The surface we are looking at is a patch of beta strands and their connecting loops on a DUF2187 family protein from the Bacillus cereus group. It mixes aromatic and aliphatic side chains with polar and charged ones, and our binder is a minibinder of 75 residues. Every structure and outcome here comes from a predictive model rather than a measurement, so real binding may differ.

Here is the target: MLTTKEKKKAVHMYRIGMKKQEAIARELKVQLYEVSRGIEEYEEENNLRENKQATTGDVIEFSYNDGYASGVVVKEYVNSVLVQFIDIEIEPDNRVEMTVVNHKNYRVVNVNKIK

And here is the starting binder: GNEDDVSEEDLEIAISTFAEYVGALDKENGIVVIDASLRRLIARRYRKLGLDSDAFRALLSQARSPEDAIRILAQ

Computed backbone of the complex, before any changes:
Amino acid sequence: MLTTKEKKKAVHMYRIGMKKQEAIARELKVQLYEVSRGIEEYEEENNLRENKQATTGDVIEFSYNDGYASGVVVKEYVNSVLVQFIDIEIEPDNRVEMTVVNHKNYRVVNVNKIK
Amino acid sequence: GNEDDVSEEDLEIAISTFAEYVGALDKENGIVVIDASLRRLIARRYRKLGLDSDAFRALLSQARSPEDAIRILAQ
């Protein structure tokens, strides 16, 4: 189980550093499930997830493959956003997988409140 | 400059247009992944339409679902 300090560090590495959770687990010398759980707990406890329409540059979380994924909004549309996945180890200048997420199907993660 | 694909600017236009139309159609599921295969399909169809964004929009406007949009591009 991650301490509160470890949870905060994991959130910084994941949401701001855009590191894959497996890499975070290796760096913190913990199991992958402890990283995923710690990030979820910290963000819920600190009200970092918001029900609002995302704008370009926002980080969102959405349902994907019977779990959740996160991405950065690259373009807004009337009914949806175009999102680049952040938990994929691909260089920024390479073409990475993107997805279209309807405004009803994501929550914004308030990275500016991560202190 | 790309060898077999449209320019980066034209690809962005094509992907943005596809995403806009598909996002409007998918009110229930909300997830359409644009992987490398779909990116190539979008680019090739856009190029076959002469890089004409109005023609591309007209084609996509025929779709009734995200799956239908992909099928239409593949024709």

Each mutant is built on the running best and compared with it. Swaps always refer to the binder. We begin with the starting design, which the model cannot place reliably on the target.

The first mutant combines I15K and A19P in the first helix with I34S in the first strand, and it comes out behind in the prediction. Neither version settles on the target, so contacts cannot tell us why. Proline tends to disrupt helices and the other swaps remove hydrophobic side chains, but we cannot separate their effects.

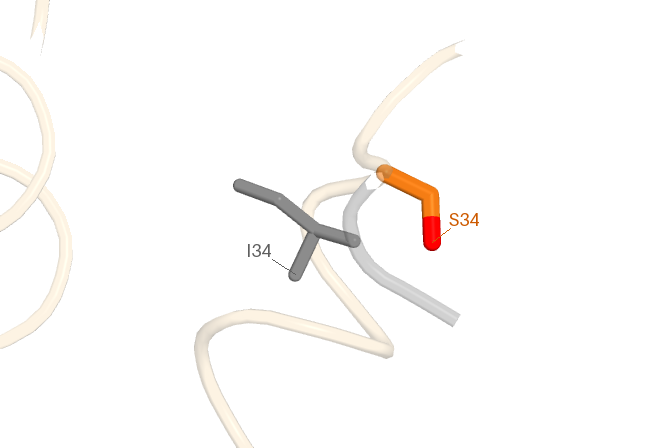
I34S, with the old binder laid onto the new pose and no target residue near enough to draw; close-ups show old side chains in gray, new ones in orange and target residues in blue. Here and below, any dashes link polar atoms that lie close in one sampled model; the text goes by what most predictions agree on, which may be fewer bonds.

Next is V32F, in that same strand, and predicted binding is essentially unchanged. With either valine or the larger aromatic ring, the binder's placement remains uncertain. We keep the starting design.

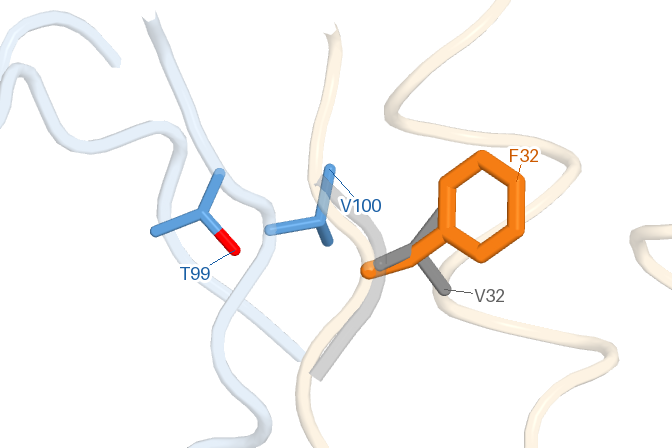
V32F, shown with target residues T99 and V100.

With S16D, in the first helix, predicted affinity is higher, and now we have a definite pose to read. The new aspartate rests against the target's K75 and Y77, making a salt bridge to the lysine and a hydrogen bond to the tyrosine. Serine has no charge to offer, so the carboxylate plausibly gives the helix a place to dock. This mutant becomes the running best.

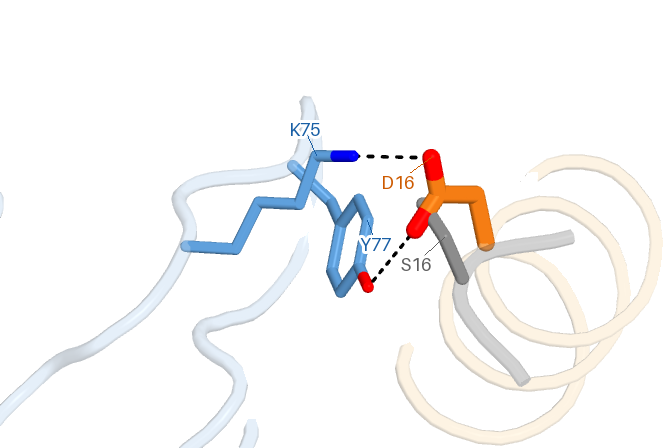
S16D beside the target's K75 and Y77.

Now take G23F and A24G in the first helix, together with I31V in the following loop. The mutant falls far behind in the prediction. In the running best, G23 makes a backbone hydrogen bond to the target's N102, A24 touches N79, and I31 nestles against F62, Y64 and T99. After the swaps, there is no dependable pose. Crowding by phenylalanine, a looser helix or thinner packing could each contribute.

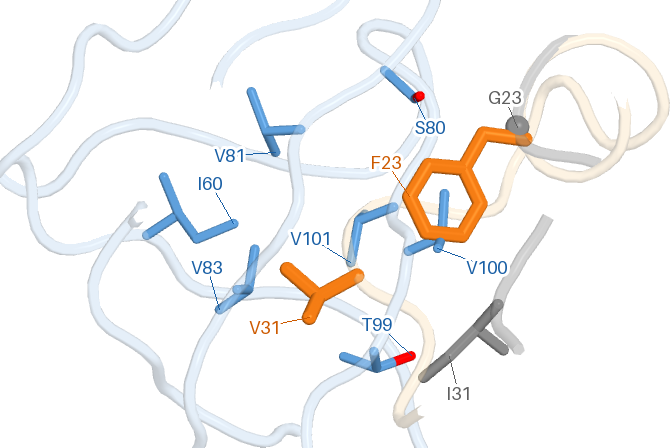
I31V and G23F laid onto the earlier design's pose, among target residues including S80, T99, V100 and V101.

N29G, in the loop, leaves predicted binding about where it was. The asparagine hydrogen-bonds through its backbone to the target's N105, while glycine only grazes S63 and N105. That bond seems dispensable here, but the swap gains nothing and we leave it aside.

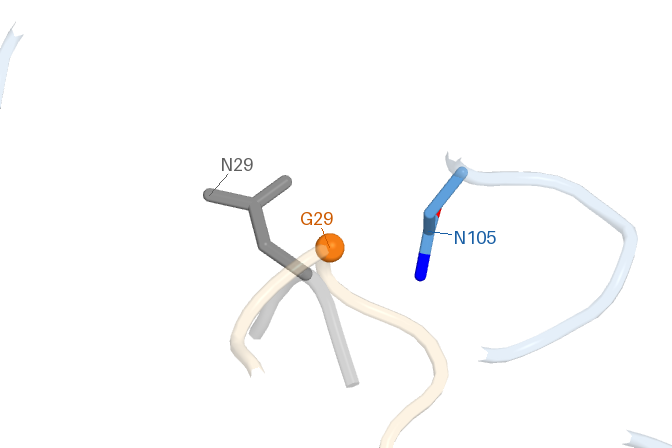
N29G next to the target's N105.

A24H is computed to be unfavorable. The small alanine sits against the target's N79, and with histidine the model no longer places the binder with confidence. A ring may be an awkward fit at this end of the helix.

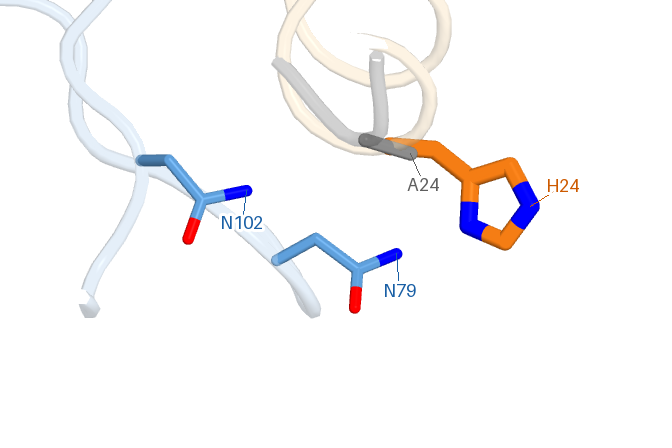
A24H laid onto the earlier design's pose, with target residues N79 and N102.

With D16E, predicted binding is reduced. Glutamate keeps the negative charge and adds just one methylene, yet the arrangement with the target's K75 and Y77 gives way to an uncertain pose. Charge alone is evidently not enough. Aspartate probably holds its carboxylate at a more suitable distance, with less flexibility.

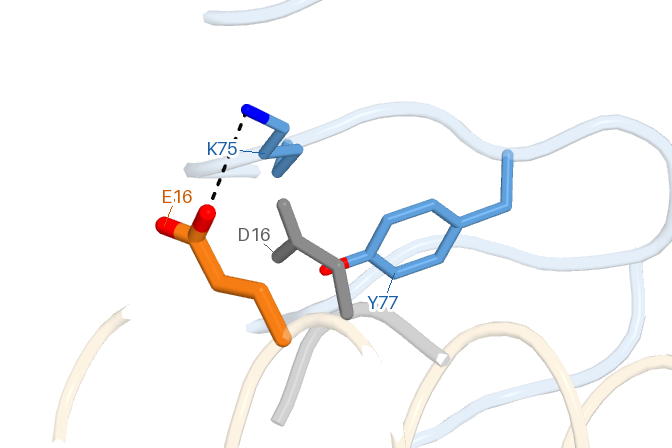
D16E with the target's K75 and Y77.

One helical turn along, E20K comes out behind in the prediction. The glutamate lies against the target's Y77, and the lysine mutant has no settled position. The swap alters both charge and length, and the contacts do not say which matters.

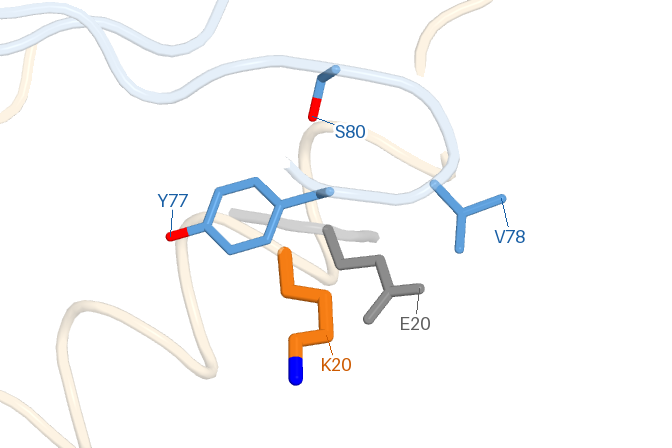
E20K near target residues Y77, V78 and S80.

At the same position, E20Y also has lower predicted affinity. You might expect a tyrosine to stack on the target's Y77, but the pose becomes unreliable instead. Perhaps this spot is sensitive to side-chain shape, and a large ring fits poorly.

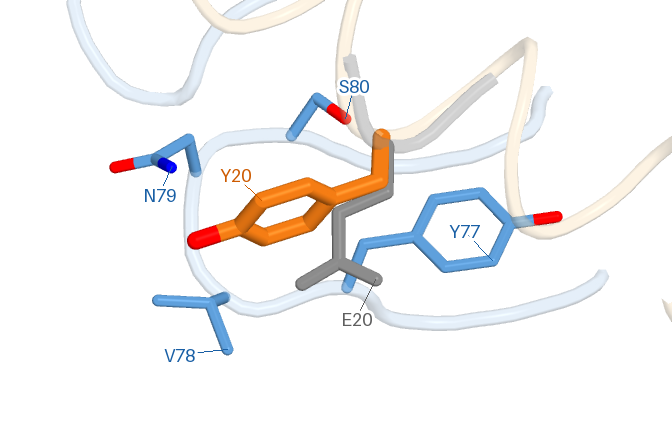
E20Y laid onto the earlier design's pose, alongside target residues Y77, V78, N79 and S80.

The combination of A19P, E20S and G23H is computed to be unfavorable. Beforehand, A19 and E20 both lean on the target's Y77 and the G23 backbone bonds to N102. Afterward, the model cannot commit to a placement. Proline lacks the amide hydrogen a helix needs, which makes it a suspect, but nothing isolates it from the other swaps.

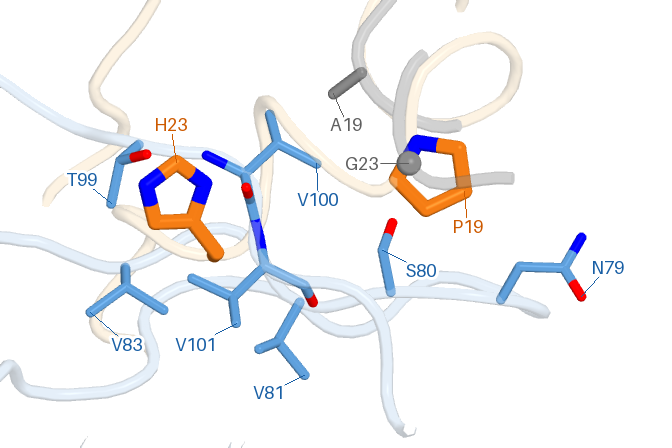
A19P and G23H laid onto the earlier design's pose, with target residues including N79, S80 and V100.

Our next mutant carries E12L in the first helix, D26A in the loop and A36T in the second helix, and the prediction is roughly level. All three original side chains only brush the target: E12 at K75, D26 at N102 and N105, and A36 at D93 and R95. Leucine makes no lasting contact, while alanine stays faintly in touch with N102 and threonine with R95.

Elsewhere, binder residues D16, A19 and V33 add contacts with the target's Y77, L82 and V96, respectively, while G23 and A24 lose theirs with N102 and N79. Those shifts may cancel. The running best is still the S16D design.

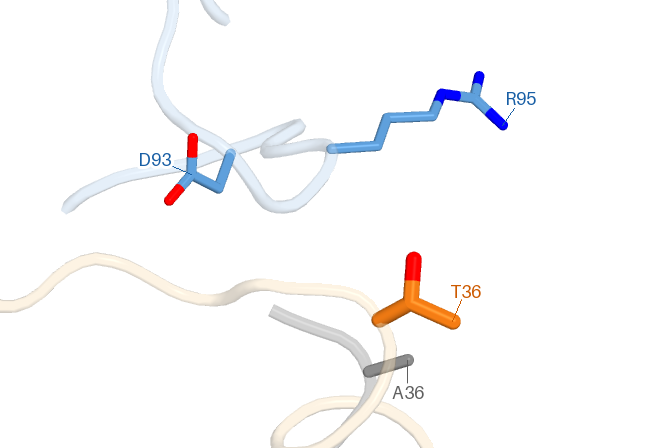
A36T with target residues D93 and R95.

D26H makes no real difference to predicted binding. The aspartate's glancing contacts with the target's N102 and N105 give way to an equally light one with K104. In this pose, position 26 seems too peripheral for its chemistry to count for much.

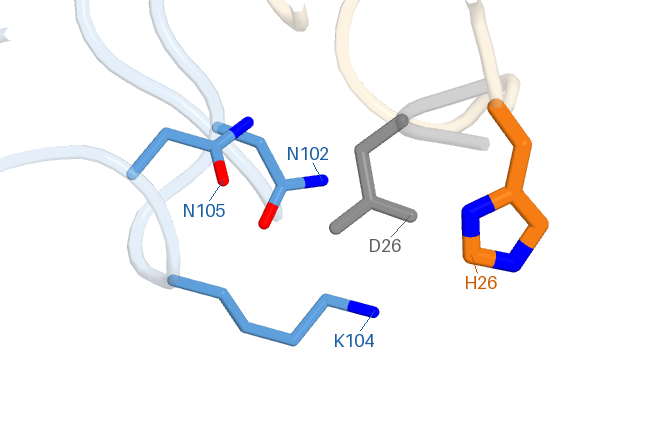
D26H near the target's N102, K104 and N105.

For A19F, predicted affinity is lower. Alanine tucks against the target's Y77, whereas phenylalanine leaves the binder without a convincing pose. A likely reading is that the helix approaches closely here, so a methyl group fits better than a ring.

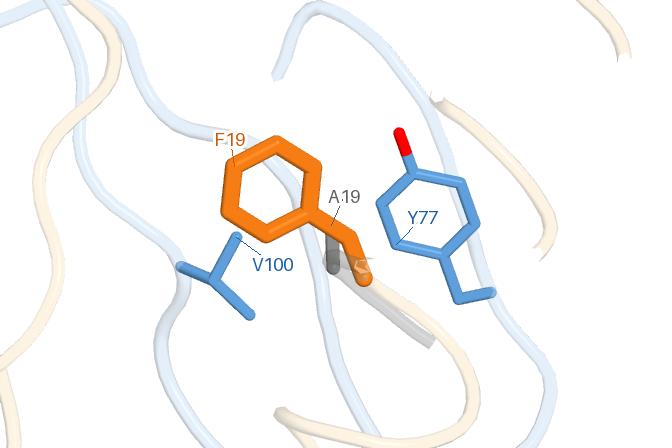
A19F with target residues Y77 and V100.

Then comes G23D, and it comes out far ahead in the prediction. Glycine offers only its backbone hydrogen bond to the target's N102. Aspartate lies against Y77 and N79, hydrogen-bonds to the backbone of N79 and S80 and to the S80 side chain, and bonds to N79 through its own backbone as well. A short carboxylate is well suited to accepting hydrogen bonds from a loop's amides and a nearby hydroxyl, which probably explains the gain.

The neighbors adjust too. The binder's D26 now touches N79 and hydrogen-bonds to N102, and the K27 backbone also bonds to N102, while D16 stops packing against Y77 and A24 leaves N79. We carry G23D forward, alongside S16D.

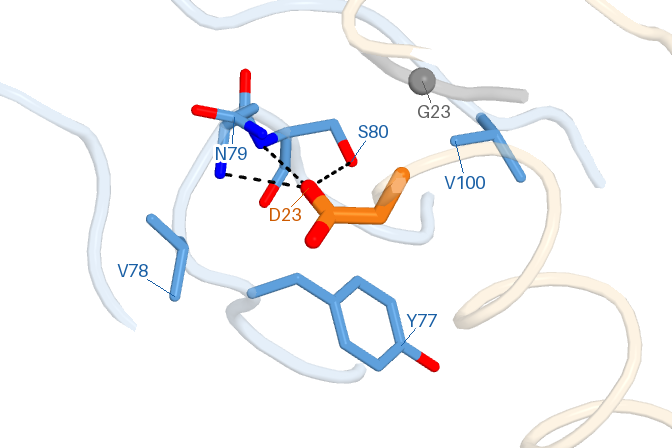
G23D among target residues Y77, V78, N79, S80 and V100.

With E20L in the helix, I31N in the loop and V32F in the strand, predicted binding is improved. Leucine takes over glutamate's place against the target's Y77, a reasonable job for a hydrophobic side chain. At position 31, isoleucine's packing against F62, Y64 and V101 becomes an asparagine hydrogen bond to the S63 backbone, with the V101 contact retained. Phenylalanine at 32 keeps the same backbone bonds that valine makes to T99 and V100.

Nearby, the binder's G30 and A36 gain backbone hydrogen bonds to N105 and R95, and V33 picks up V96. D16 no longer packs against K75, nor D35 against E97. V32F was neutral alone, but in a design with no clear pose, so we cannot assign the credit. All three swaps enter the running best.

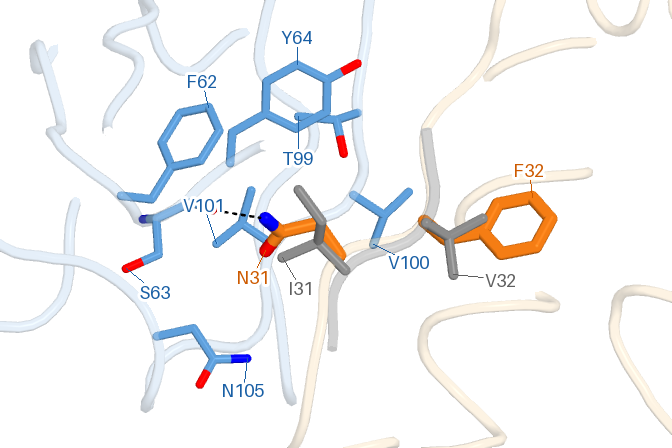
I31N and V32F with target residues including F62, S63, Y64, T99, V100 and V101.

V33W, in the strand, is computed to be strongly unfavorable. Valine sits in a largely hydrophobic patch formed by the target's Y64, F85, V96 and T99. Tryptophan touches all of these and adds F62, and the binder's D16 regains its packing against K75. But N31 trades its bond to S63 for bonds to N102 and N105, and A36 loses its backbone bond to R95. The indole may be too big, nudging the strand out of position, though the contacts alone do not account for so large a drop. Touching more of the target need not mean fitting it better.

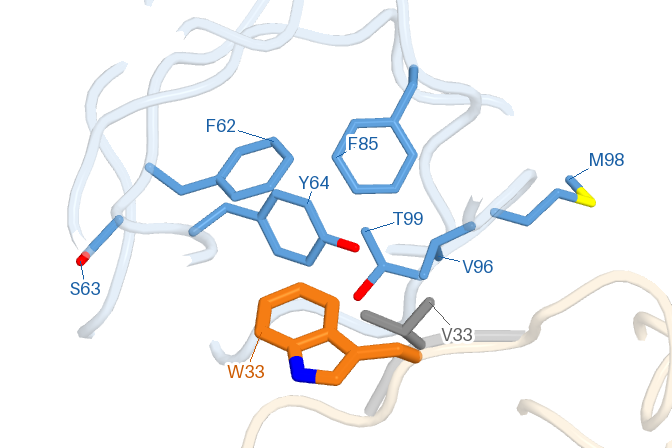
V33W among target residues including F62, Y64, F85, V96 and T99.

So the best design overall carries S16D, E20L, G23D, I31N and V32F. It is far ahead of the start in the prediction, and its modelled interface is confident.

Here is its sequence: GNEDDVSEEDLEIAIDTFALYVDALDKENGNFVIDASLRRLIARRYRKLGLDSDAFRALLSQARSPEDAIRILAQ

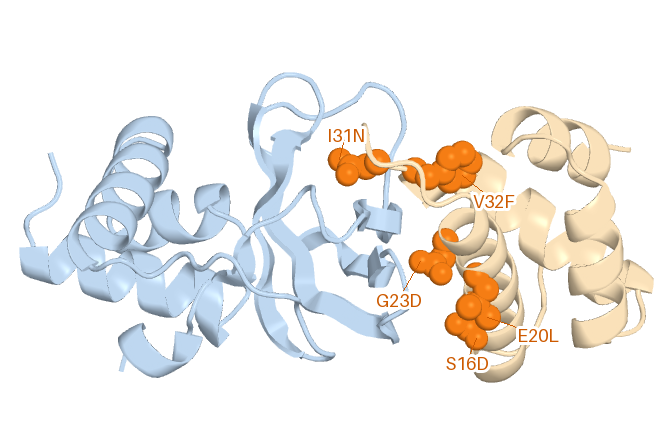
The final complex, with the target in pale blue, the binder in pale orange and side chains that differ from the start as orange spheres.

What does this target want from a binder? On the helix, the predictions favor short acidic side chains. Above all, they favor aspartate at binder position 23, hydrogen-bonded to the target's N79 and S80. They also prefer aspartate at 16, which in the final model bonds to Y77 without its earlier salt bridge to K75. A small alanine at 19 and a leucine at 20 lie against Y77, while I15 and V22 cover the target's M98 and V100.

Along the strand, the predictions favor backbone pairing, with binder residues 32, 34 and 36 bonded to the target's V100, M98 and R95, and a compact hydrophobic valine at 33 facing Y64 and F85. The polar N31 reaches the S63 backbone, although, like L20, it was never tested alone. At the edges, the binder's E28 and R39 form salt bridges with K104 and E97, and positions 26 and 29 tolerated the swaps tried in the earlier pose.

The predictions argue against glutamate at 16, lysine or tyrosine at 20, phenylalanine at 19, histidine at 24 and especially tryptophan at 33. Both mutants with proline in the helix also fell behind, though they carried other swaps. Overall, the model favors a close approach, with compact side chains and well-placed hydrogen bonds.